The target is a lysozyme inhibitor LprI family protein from Escherichia, or possibly one domain of it.

Target sequence: MQLRAQEQAKYEAEKQIERQAQLQPQKADNLDQSRMAFANADSDLSTVWSKLTPAKKKDLLPSQRQWIKTKDAMCGKVSMQGTDAEVKKMVDCQTQMTLSRIAFLRNQ

Starting nanobody, numbered sequentially along the chain: QVQLQESGGGLVQPGGSLRLSCAASGTISDVNVMGWYRQAPGKERELVASILSANLTLYAESVEGRFTISRDNVKNTLYLQMNSLKPEDTAMYYCRDEFYESWGQGTQVTVSS

Predicted starting complex, target first:
Amino acid sequence: MQLRAQEQAKYEAEKQIERQAQLQPQKADNLDQSRMAFANADSDLSTVWSKLTPAKKKDLLPSQRQWIKTKDAMCGKVSMQGTDAEVKKMVDCQTQMTLSRIAFLRNQ
Amino acid sequence: QVQLQESGGGLVQPGGSLRLSCAASGTISDVNVMGWYRQAPGKERELVASILSANLTLYAESVEGRFTISRDNVKNTLYLQMNSLKPEDTAMYYCRDEFYESWGQGTQVTVSS
Repeated sequence: MQLRAQEQAKYEAEKQIERQAQLQPQKADNLDQSRMAFANADSDLSTVWSKLTPAKKKDLLPSQRQWIKTKDAMCGKVSMQGTDAEVKKMVDCQTQMTLSRIAFLRNQ
Repeated sequence: QVQLQESGGGLVQPGGSLRLSCAASGTISDVNVMGWYRQAPGKERELVASILSANLTLYAESVEGRFTISRDNVKNTLYLQMNSLKPEDTAMYYCRDEFYESWGQGTQVTVSS
């Protein structure tokens, strides 16, 4: 039985999230590890986007622009200032949104 | 693609409580960033609460401390517990799944004495 493309992409994203959680211990004050996780997710997103065909990029660009706005409105901008705990919450939000979007794009 | 169906809205007095439910037609997990949005008459749709993982939730300032988002991945259902409701909470409430880019049909919440 063949999994649907969206379900397979979702399964693979679940495995990536589990692996990342195992590699980076969760601490309230560990902002440096959170920033590293975000940098990795952001780099992965750029790579997945760059591998889309020109036709797919054209079709998805409006959705991608809206997704960026939604992510920043939900999480706060990555340039946000605050306590380490506040910034960590923002960075972790940005990371989770980005991992979810990577999974979506890999299904395209 | 997933279908989302909200329920649990209604008319309630100020100070009262409601629990909204959003049933998803497919499996949801931490990859499914989900949330509740609301739209009052004449206003733009705004984020109320989001669940990004089992350990990461976010709330609009106007509802923090009063609303609780939760998710049951066995039942594929997202919840919004709304306590201490105020007239300004009156709106159509929508469920959203960011992974599938899906919206529910909405459920009306009206807070009026």

All structures and binding effects here are computed rather than measured, and the predictions could be wrong.

## Step 1: Leu58→Asn

The nanobody's Leu58, in CDR2, rests against the target's Met74, Lys89 and Cys93. Swapping it for Asn is predicted to impair binding, and the variant has no reliable pose. A polar amide is probably a poor partner for this largely nonpolar patch. Leu stays.

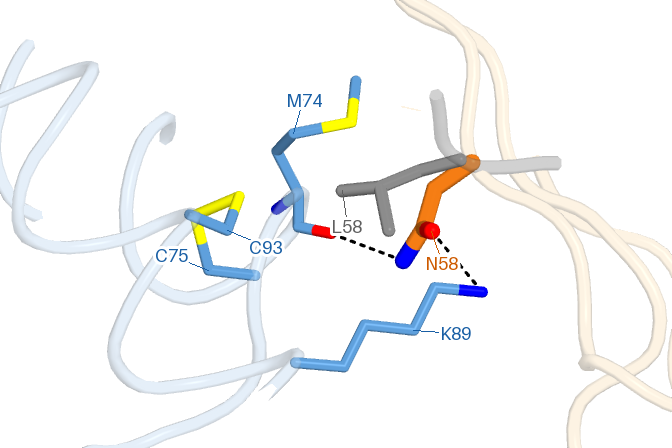
Leu58→Asn beside the target's Met74, Lys89 and Cys93, with the old side chain in gray, the new one in orange and target residues in blue. Each close-up shows one of several predicted models, with close polar atoms joined by dashes; the discussion ignores those that don't recur across predictions.

## Step 2: Asn32→Phe and Leu52→Pro

Asn32 in CDR1 has no steady contact, while Leu52 in CDR2 lies on the target's Cys93, Gln96 and Met97. With both replaced, predicted affinity falls sharply and the pose becomes uncertain. Proline could remove hydrophobic contact and distort the loop, though Phe32 may share the blame. Neither is kept.

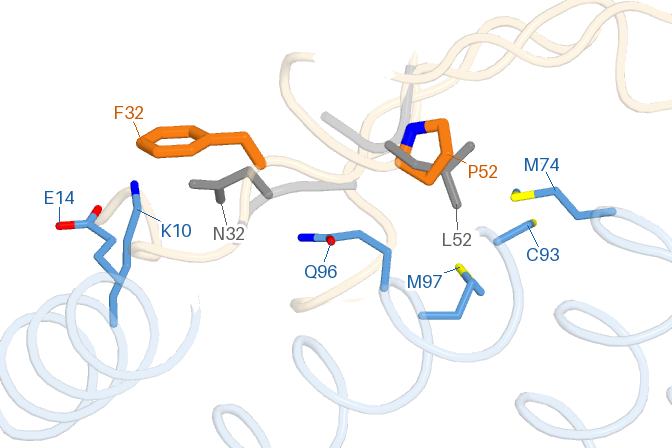
Leu52→Pro and Asn32→Phe, laid onto the earlier pose, near the target's Cys93, Gln96 and Met97.

## Step 3: Leu52→Met and Tyr100→Asn

Leu52 leaves the same patch, this time alongside the nanobody's Tyr100, a CDR3 residue with no steady contact. The variant is predicted to bind worse and cannot be placed with confidence, so it is dropped. Flexible Met may fit less snugly than branched Leu, but the two mutations cannot be separated here.

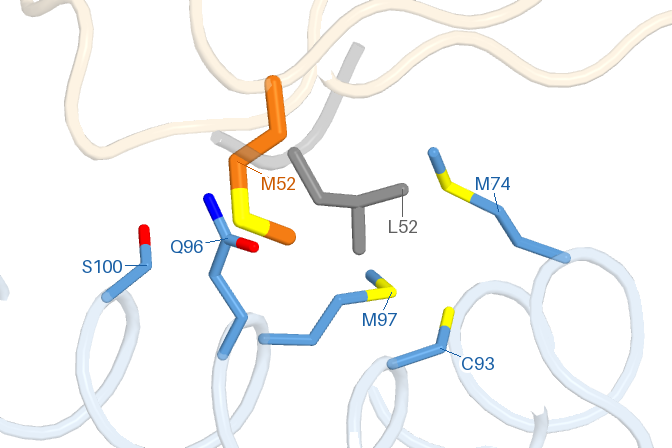
Leu52→Met near the target's Cys93, Gln96 and Met97.

## Step 4: Leu58→Met and Phe99→Asn

Leu58 touches the target's Met74, Lys89 and Cys93, and Phe99 in CDR3 leans on the target's Ala103 and Phe104. Together, these mutations are predicted to improve binding, and the variant becomes the best design so far.

Met58 lies against Lys89. Asn99 hydrogen-bonds to the target's Ser100 and Arg101 while still touching Phe104. The nanobody's Val33 and Glu98 now reach Met74, and its Thr57 gains a backbone hydrogen bond to Lys89, although its Glu101 loses a salt bridge to Arg101. The new polar contacts may explain the gain, but either mutation could be responsible.

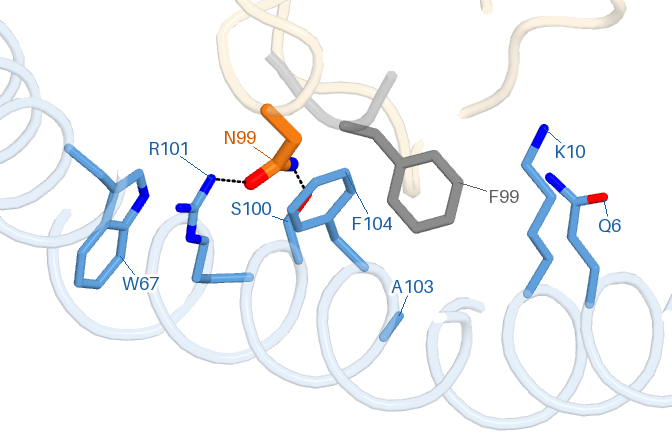
Phe99→Asn among the target's Ser100, Arg101, Ala103 and Phe104.

## Step 5: Asn32→Lys and Val33→Arg

In CDR1, Asn32 has no regular partner and Val33 sits against the target's Met74 and Met97. The doubly mutated design is expected to be a much weaker binder, with no dependable pose. A long, charged Arg probably suits the methionines badly, and Lys adds more charge next door. Both are discarded.

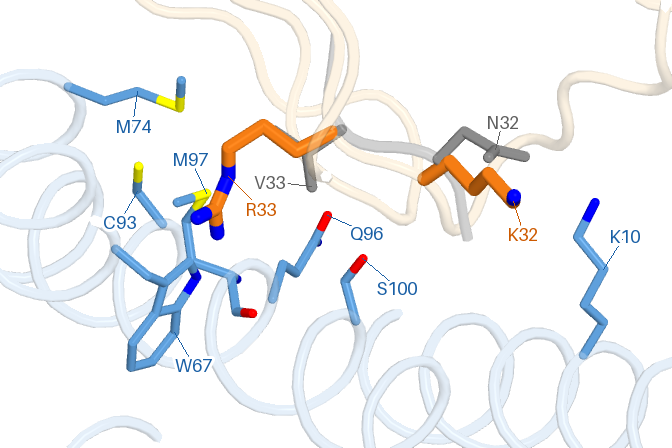
Val33→Arg and Asn32→Lys, laid onto the earlier pose, near the target's Met74, Gln96 and Met97.

## Step 6: Val31→Tyr and Val33→Ala

The nanobody's Val31 makes a backbone hydrogen bond to the target's Ser100, and Val33 touches the two methionines. This pair is predicted to be strongly deleterious and is set aside. No trustworthy pose emerges, but Ala may leave a gap, or the bulky Tyr may displace CDR1.

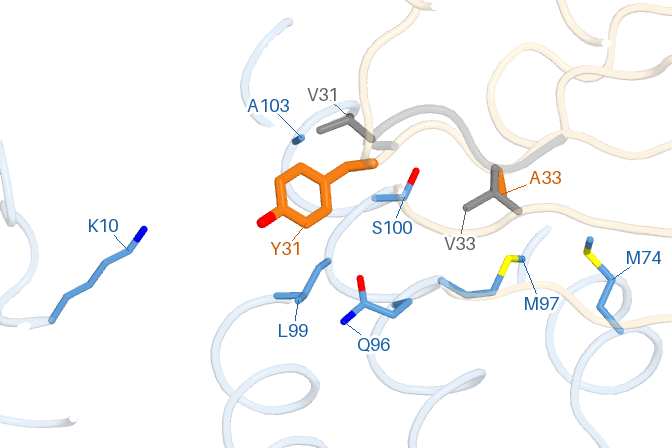
Val31→Tyr and Val33→Ala near the target's Met74, Met97, Ser100 and Ala103.

## Step 7: Thr57→Asp and Met58→Glu

Both of these CDR2 residues meet the target's Lys89, Thr57 through a backbone hydrogen bond and Met58 through packing. Predicted affinity drops steeply, the pose is unresolved, and neither mutation survives. Acids near a lysine can look attractive, but burying a carboxylate on this mostly nonpolar surface probably costs more than a salt bridge would repay.

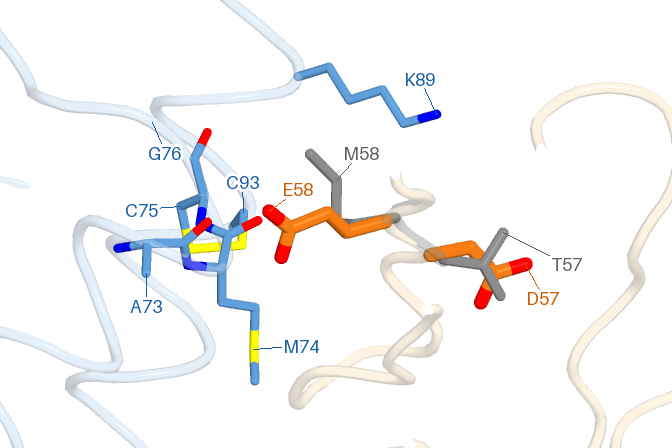
Met58→Glu and Thr57→Asp, laid onto the earlier pose, near the target's Met74, Lys89 and Cys93.

## Step 8: Asn32→Gln and Ser50→Tyr

Asn32 has no lasting contact, and the small Ser50 in CDR2 sits against the target's Met74. The variant is predicted to bind far worse and is not kept.

Tyr50 still touches Met74 and Gln32 grazes the target's Ser100, but the nanobody shifts. Its Leu47 leaves Met74, and its Leu56 and Thr57 lose Lys89. The ring may be wedging the surfaces apart.

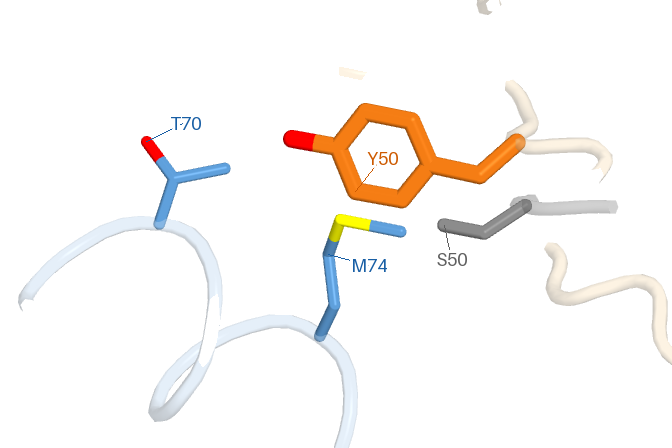
Ser50→Tyr beside the target's Thr70 and Met74.

## Step 9: Glu98→Phe and Tyr100→Asn

In CDR3, Glu98 lies against the target's Met74, and Tyr100 by now rests on the target's Phe104. Predicted affinity rises with this pair, making it the best design so far.

Phe98 covers Met74 and Met97 and forms a backbone hydrogen bond to the target's Ser100, while Asn100 only brushes Phe104. The nanobody's Val33 moves from Met74 to the target's Gln96 and Ser100, and Met58 gains contact with Met74. The backbone hydrogen bonds of Val31 and Thr57 disappear. Trading a charge for a ring beside the methionines is a plausible explanation, though Phe98 is not tested alone.

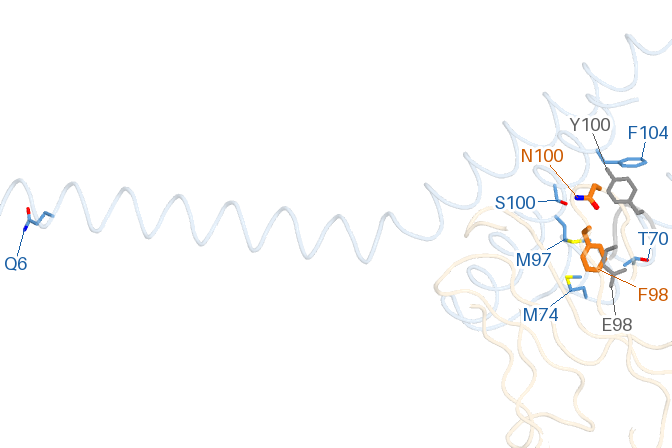
Glu98→Phe and Tyr100→Asn with the target's Met74, Met97, Ser100 and Phe104.

## Step 10: Leu56→Met and Met58→Leu

Leu56 in CDR2 touches the target's Lys89, Asp92 and Cys93, and Met58 now spans Met74, Lys89 and Cys93. Exchanging their side chains is predicted to impair binding, so the earlier arrangement stands.

Met56 keeps Asp92 and Cys93 but loses Lys89, and Leu58 only skims its partners. The composition is identical, which suggests that side-chain shape matters at these positions.

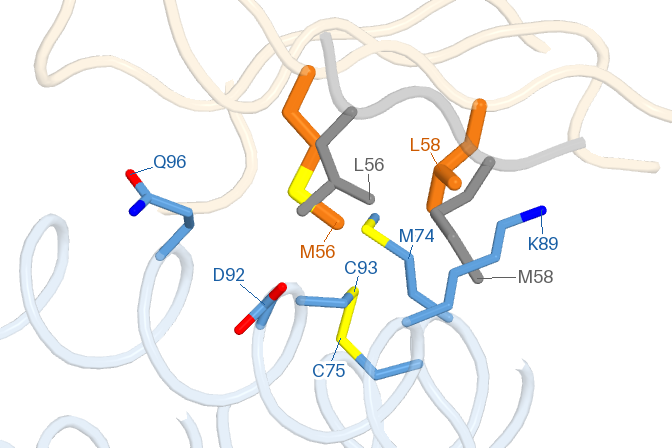
Leu56→Met and Met58→Leu beside the target's Met74, Lys89, Asp92 and Cys93.

## Step 11: Ser50→Phe

The nanobody's Ser50, against the target's Met74, is now mutated alone. The result is expected to be a far weaker binder, and Ser stays.

Phe50 reaches Met74 and Cys93, and the nanobody's Ser53 gains a hydrogen bond to the target's Gln96, but Leu52 and Met58 both lose Met74. As with Tyr, a large ring seems to crowd out its neighbors.

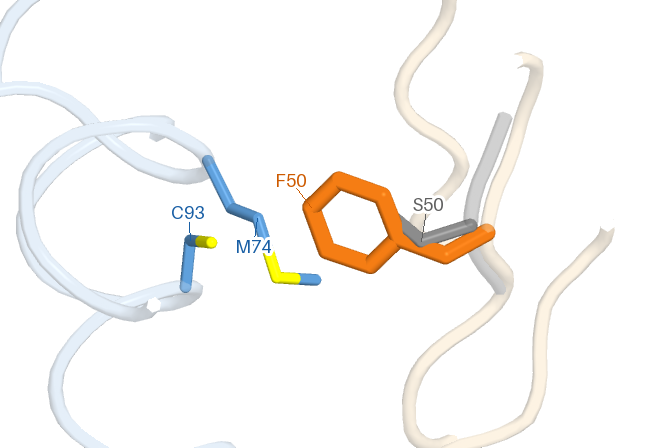
Ser50→Phe beside the target's Met74 and Cys93.

## Step 12: Arg96→Leu

The nanobody's Arg96, in CDR3, makes only glancing contact with the target's Thr70. Leu here is predicted to be deleterious and is not adopted.

It finds no steady partner. Elsewhere, hydrogen bonds rearrange, Val33 loses the target's Gln96 and Met58 loses Met74. Arg may help hold the loops in place, since its direct contact hardly explains the result.

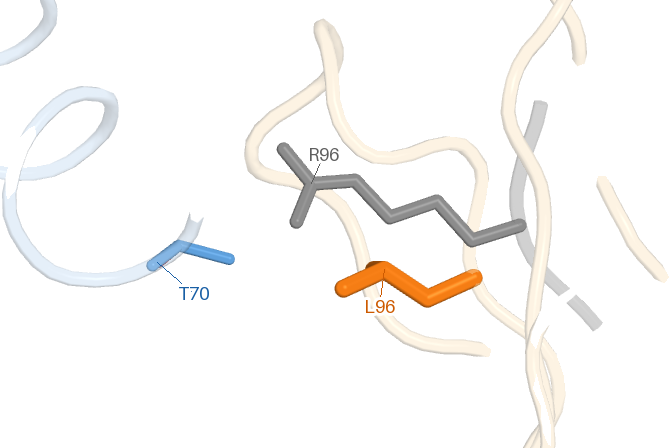
Arg96→Leu near the target's Thr70.

## Step 13: Met58→Asn and Asn99→Phe

Met58 lies on the target's Met74, Lys89 and Cys93, while the nanobody's Asn99 hydrogen-bonds to the target's Ser100. Predicted affinity falls a long way, no convincing pose remains, and the pair is rejected. Asn58 echoes step 1, and Phe99 cannot make side-chain hydrogen bonds, so both may contribute.

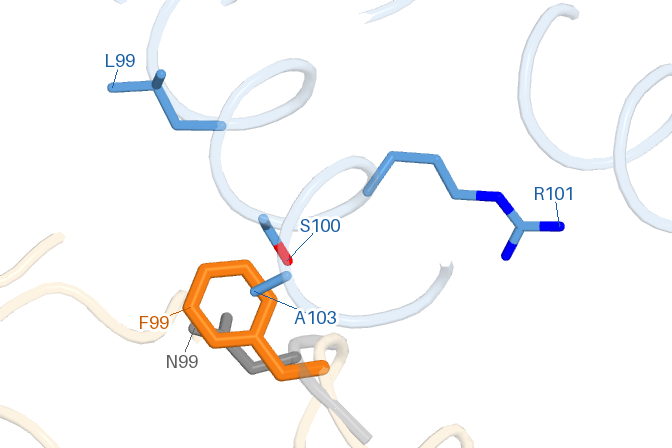
Asn99→Phe, laid onto the earlier pose, near the target's Ser100, Arg101 and Ala103.

## Step 14: Met58→Phe

Here Met58 alone changes, at its site against the target's Met74, Lys89 and Cys93. Phe is predicted to impair binding severely, so Met remains.

The ring keeps Lys89 and Cys93 but misses Met74, and the nanobody's Val33 loses the target's Gln96. Being hydrophobic is apparently not enough, as a rigid ring may not follow this surface the way Met does.

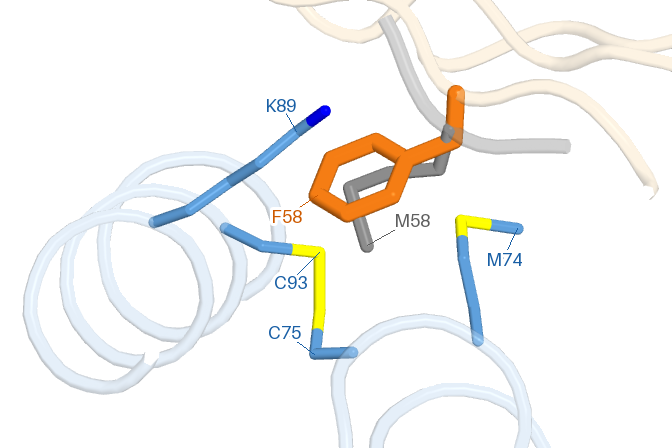
Met58→Phe beside the target's Met74, Lys89 and Cys93.

## Step 15: Glu101→His

The nanobody's Glu101, in CDR3, once again has its salt bridge to the target's Arg101, and it also touches Phe104. With His, the design is predicted to bind much worse and has no well-defined pose. Losing the negative charge opposite the arginine is the likely cause. Glu is retained.

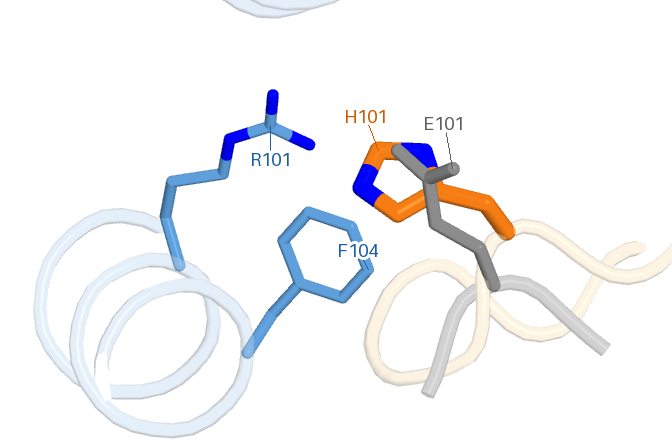
Glu101→His beside the target's Arg101 and Phe104.

## Step 16: Val31→Thr

At this stage Val31 in CDR1 has no steady contact with the target. The mutation is predicted to be beneficial and gives the best design so far. Thr31 has no steady contact either, so the interface does not explain the gain. A hydroxyl on a similarly shaped side chain may suit an exposed loop position.

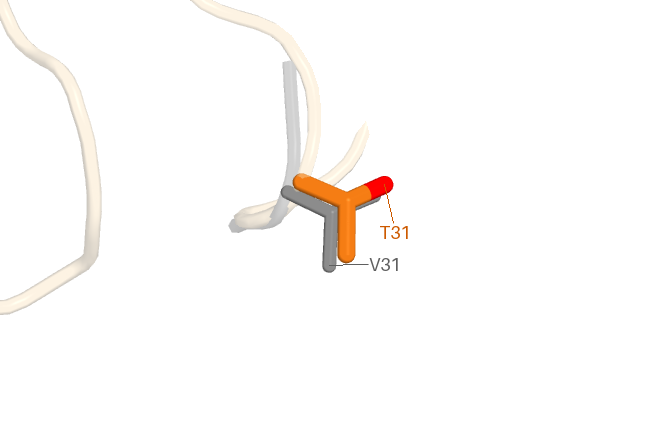
Val31→Thr, with no target residue close enough to be drawn.

## Step 17: Leu52→Phe and Thr57→Asp

In CDR2, Leu52 nestles among the target's Met74, Cys93, Gln96 and Met97, while Thr57 just brushes Lys89. The variant is expected to be a much weaker binder and is dropped.

The pose shifts, Phe52 loses Met97, and Asp57 still only grazes Lys89. Val33 and Met58 lose contacts too. The ring may fit this site poorly, although Asp57 could also be at fault.

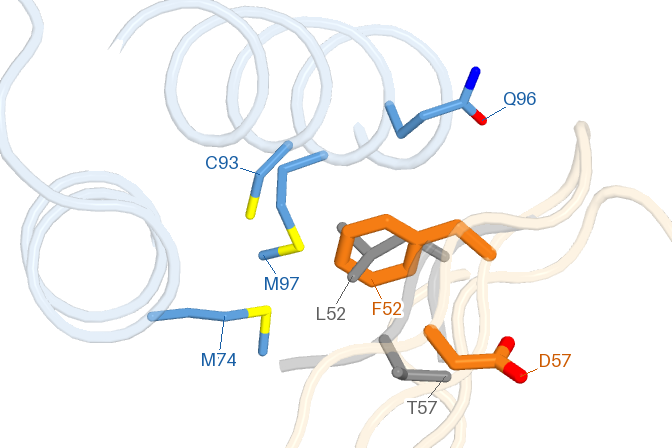
Leu52→Phe and Thr57→Asp with the target's Met74, Cys93, Gln96 and Met97.

## Step 18: Leu56→Val and Glu101→Gln

The nanobody's Leu56 lies on the target's Lys89, Asp92 and Cys93, and its Glu101 pairs with the target's Arg101. Predicted affinity falls heavily, leaving no credible pose, and neither mutation is kept. Val has a shorter reach and Gln cannot form the salt bridge, so both ends of the interface may suffer.

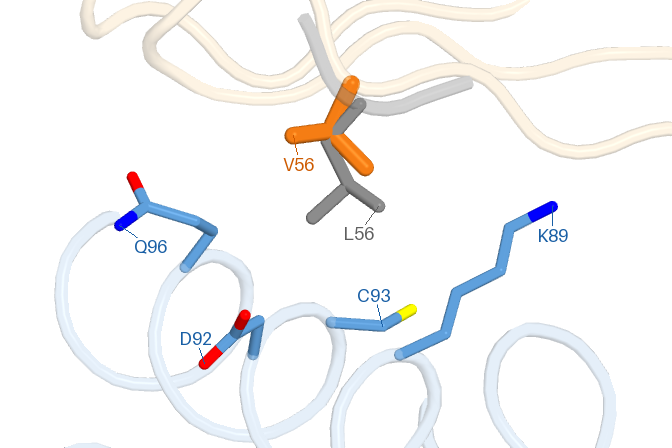
Leu56→Val, laid onto the earlier pose, near the target's Lys89, Asp92 and Cys93.

## What the target wants

The best design overall comes from step 16 and carries Val31→Thr, Leu58→Met, Glu98→Phe, Phe99→Asn and Tyr100→Asn. It is predicted to bind far better than the start, with a confidently modelled interface.

Final sequence: QVQLQESGGGLVQPGGSLRLSCAASGTISDTNVMGWYRQAPGKERELVASILSANLTMYAESVEGRFTISRDNVKNTLYLQMNSLKPEDTAMYYCRDFNNESWGQGTQVTVSS

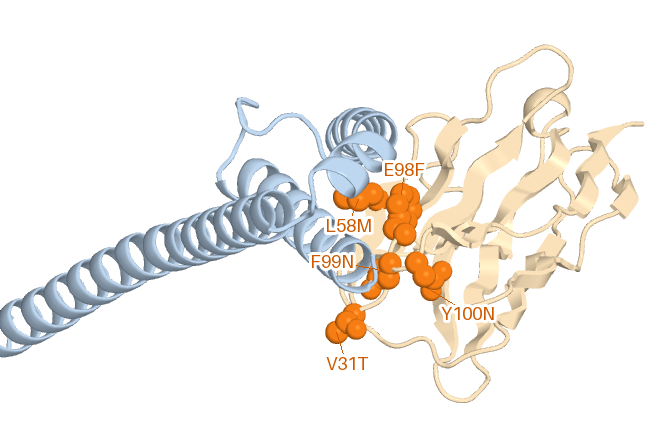
The final complex, with the target in pale blue, the nanobody in pale orange and the side chains that differ from the start as orange spheres.

The predictions favor well-fitted nonpolar side chains over the helical patch around the target's Met74, Cys93 and Met97. On the nanobody, that means Leu at 52 and 56, flexible Met at 58 and Phe at 98, supported by Val33, the framework's Leu47 and a small Ser50. Next to this patch they favor polar partners, with the nanobody's Asn99 hydrogen-bonding to the target's Ser100 and its acidic Glu101 facing the target's Arg101. Thr31 and Arg96 are also preferred in the nanobody, despite having little or no direct contact.

The predictions argue against aromatic rings at nanobody positions 50 and 58, polar or charged residues at 58, and losing the negative charge at 101. Replacements at 33, 52 and 56 also fare poorly, though these appear only in pairs, so the evidence there is less direct.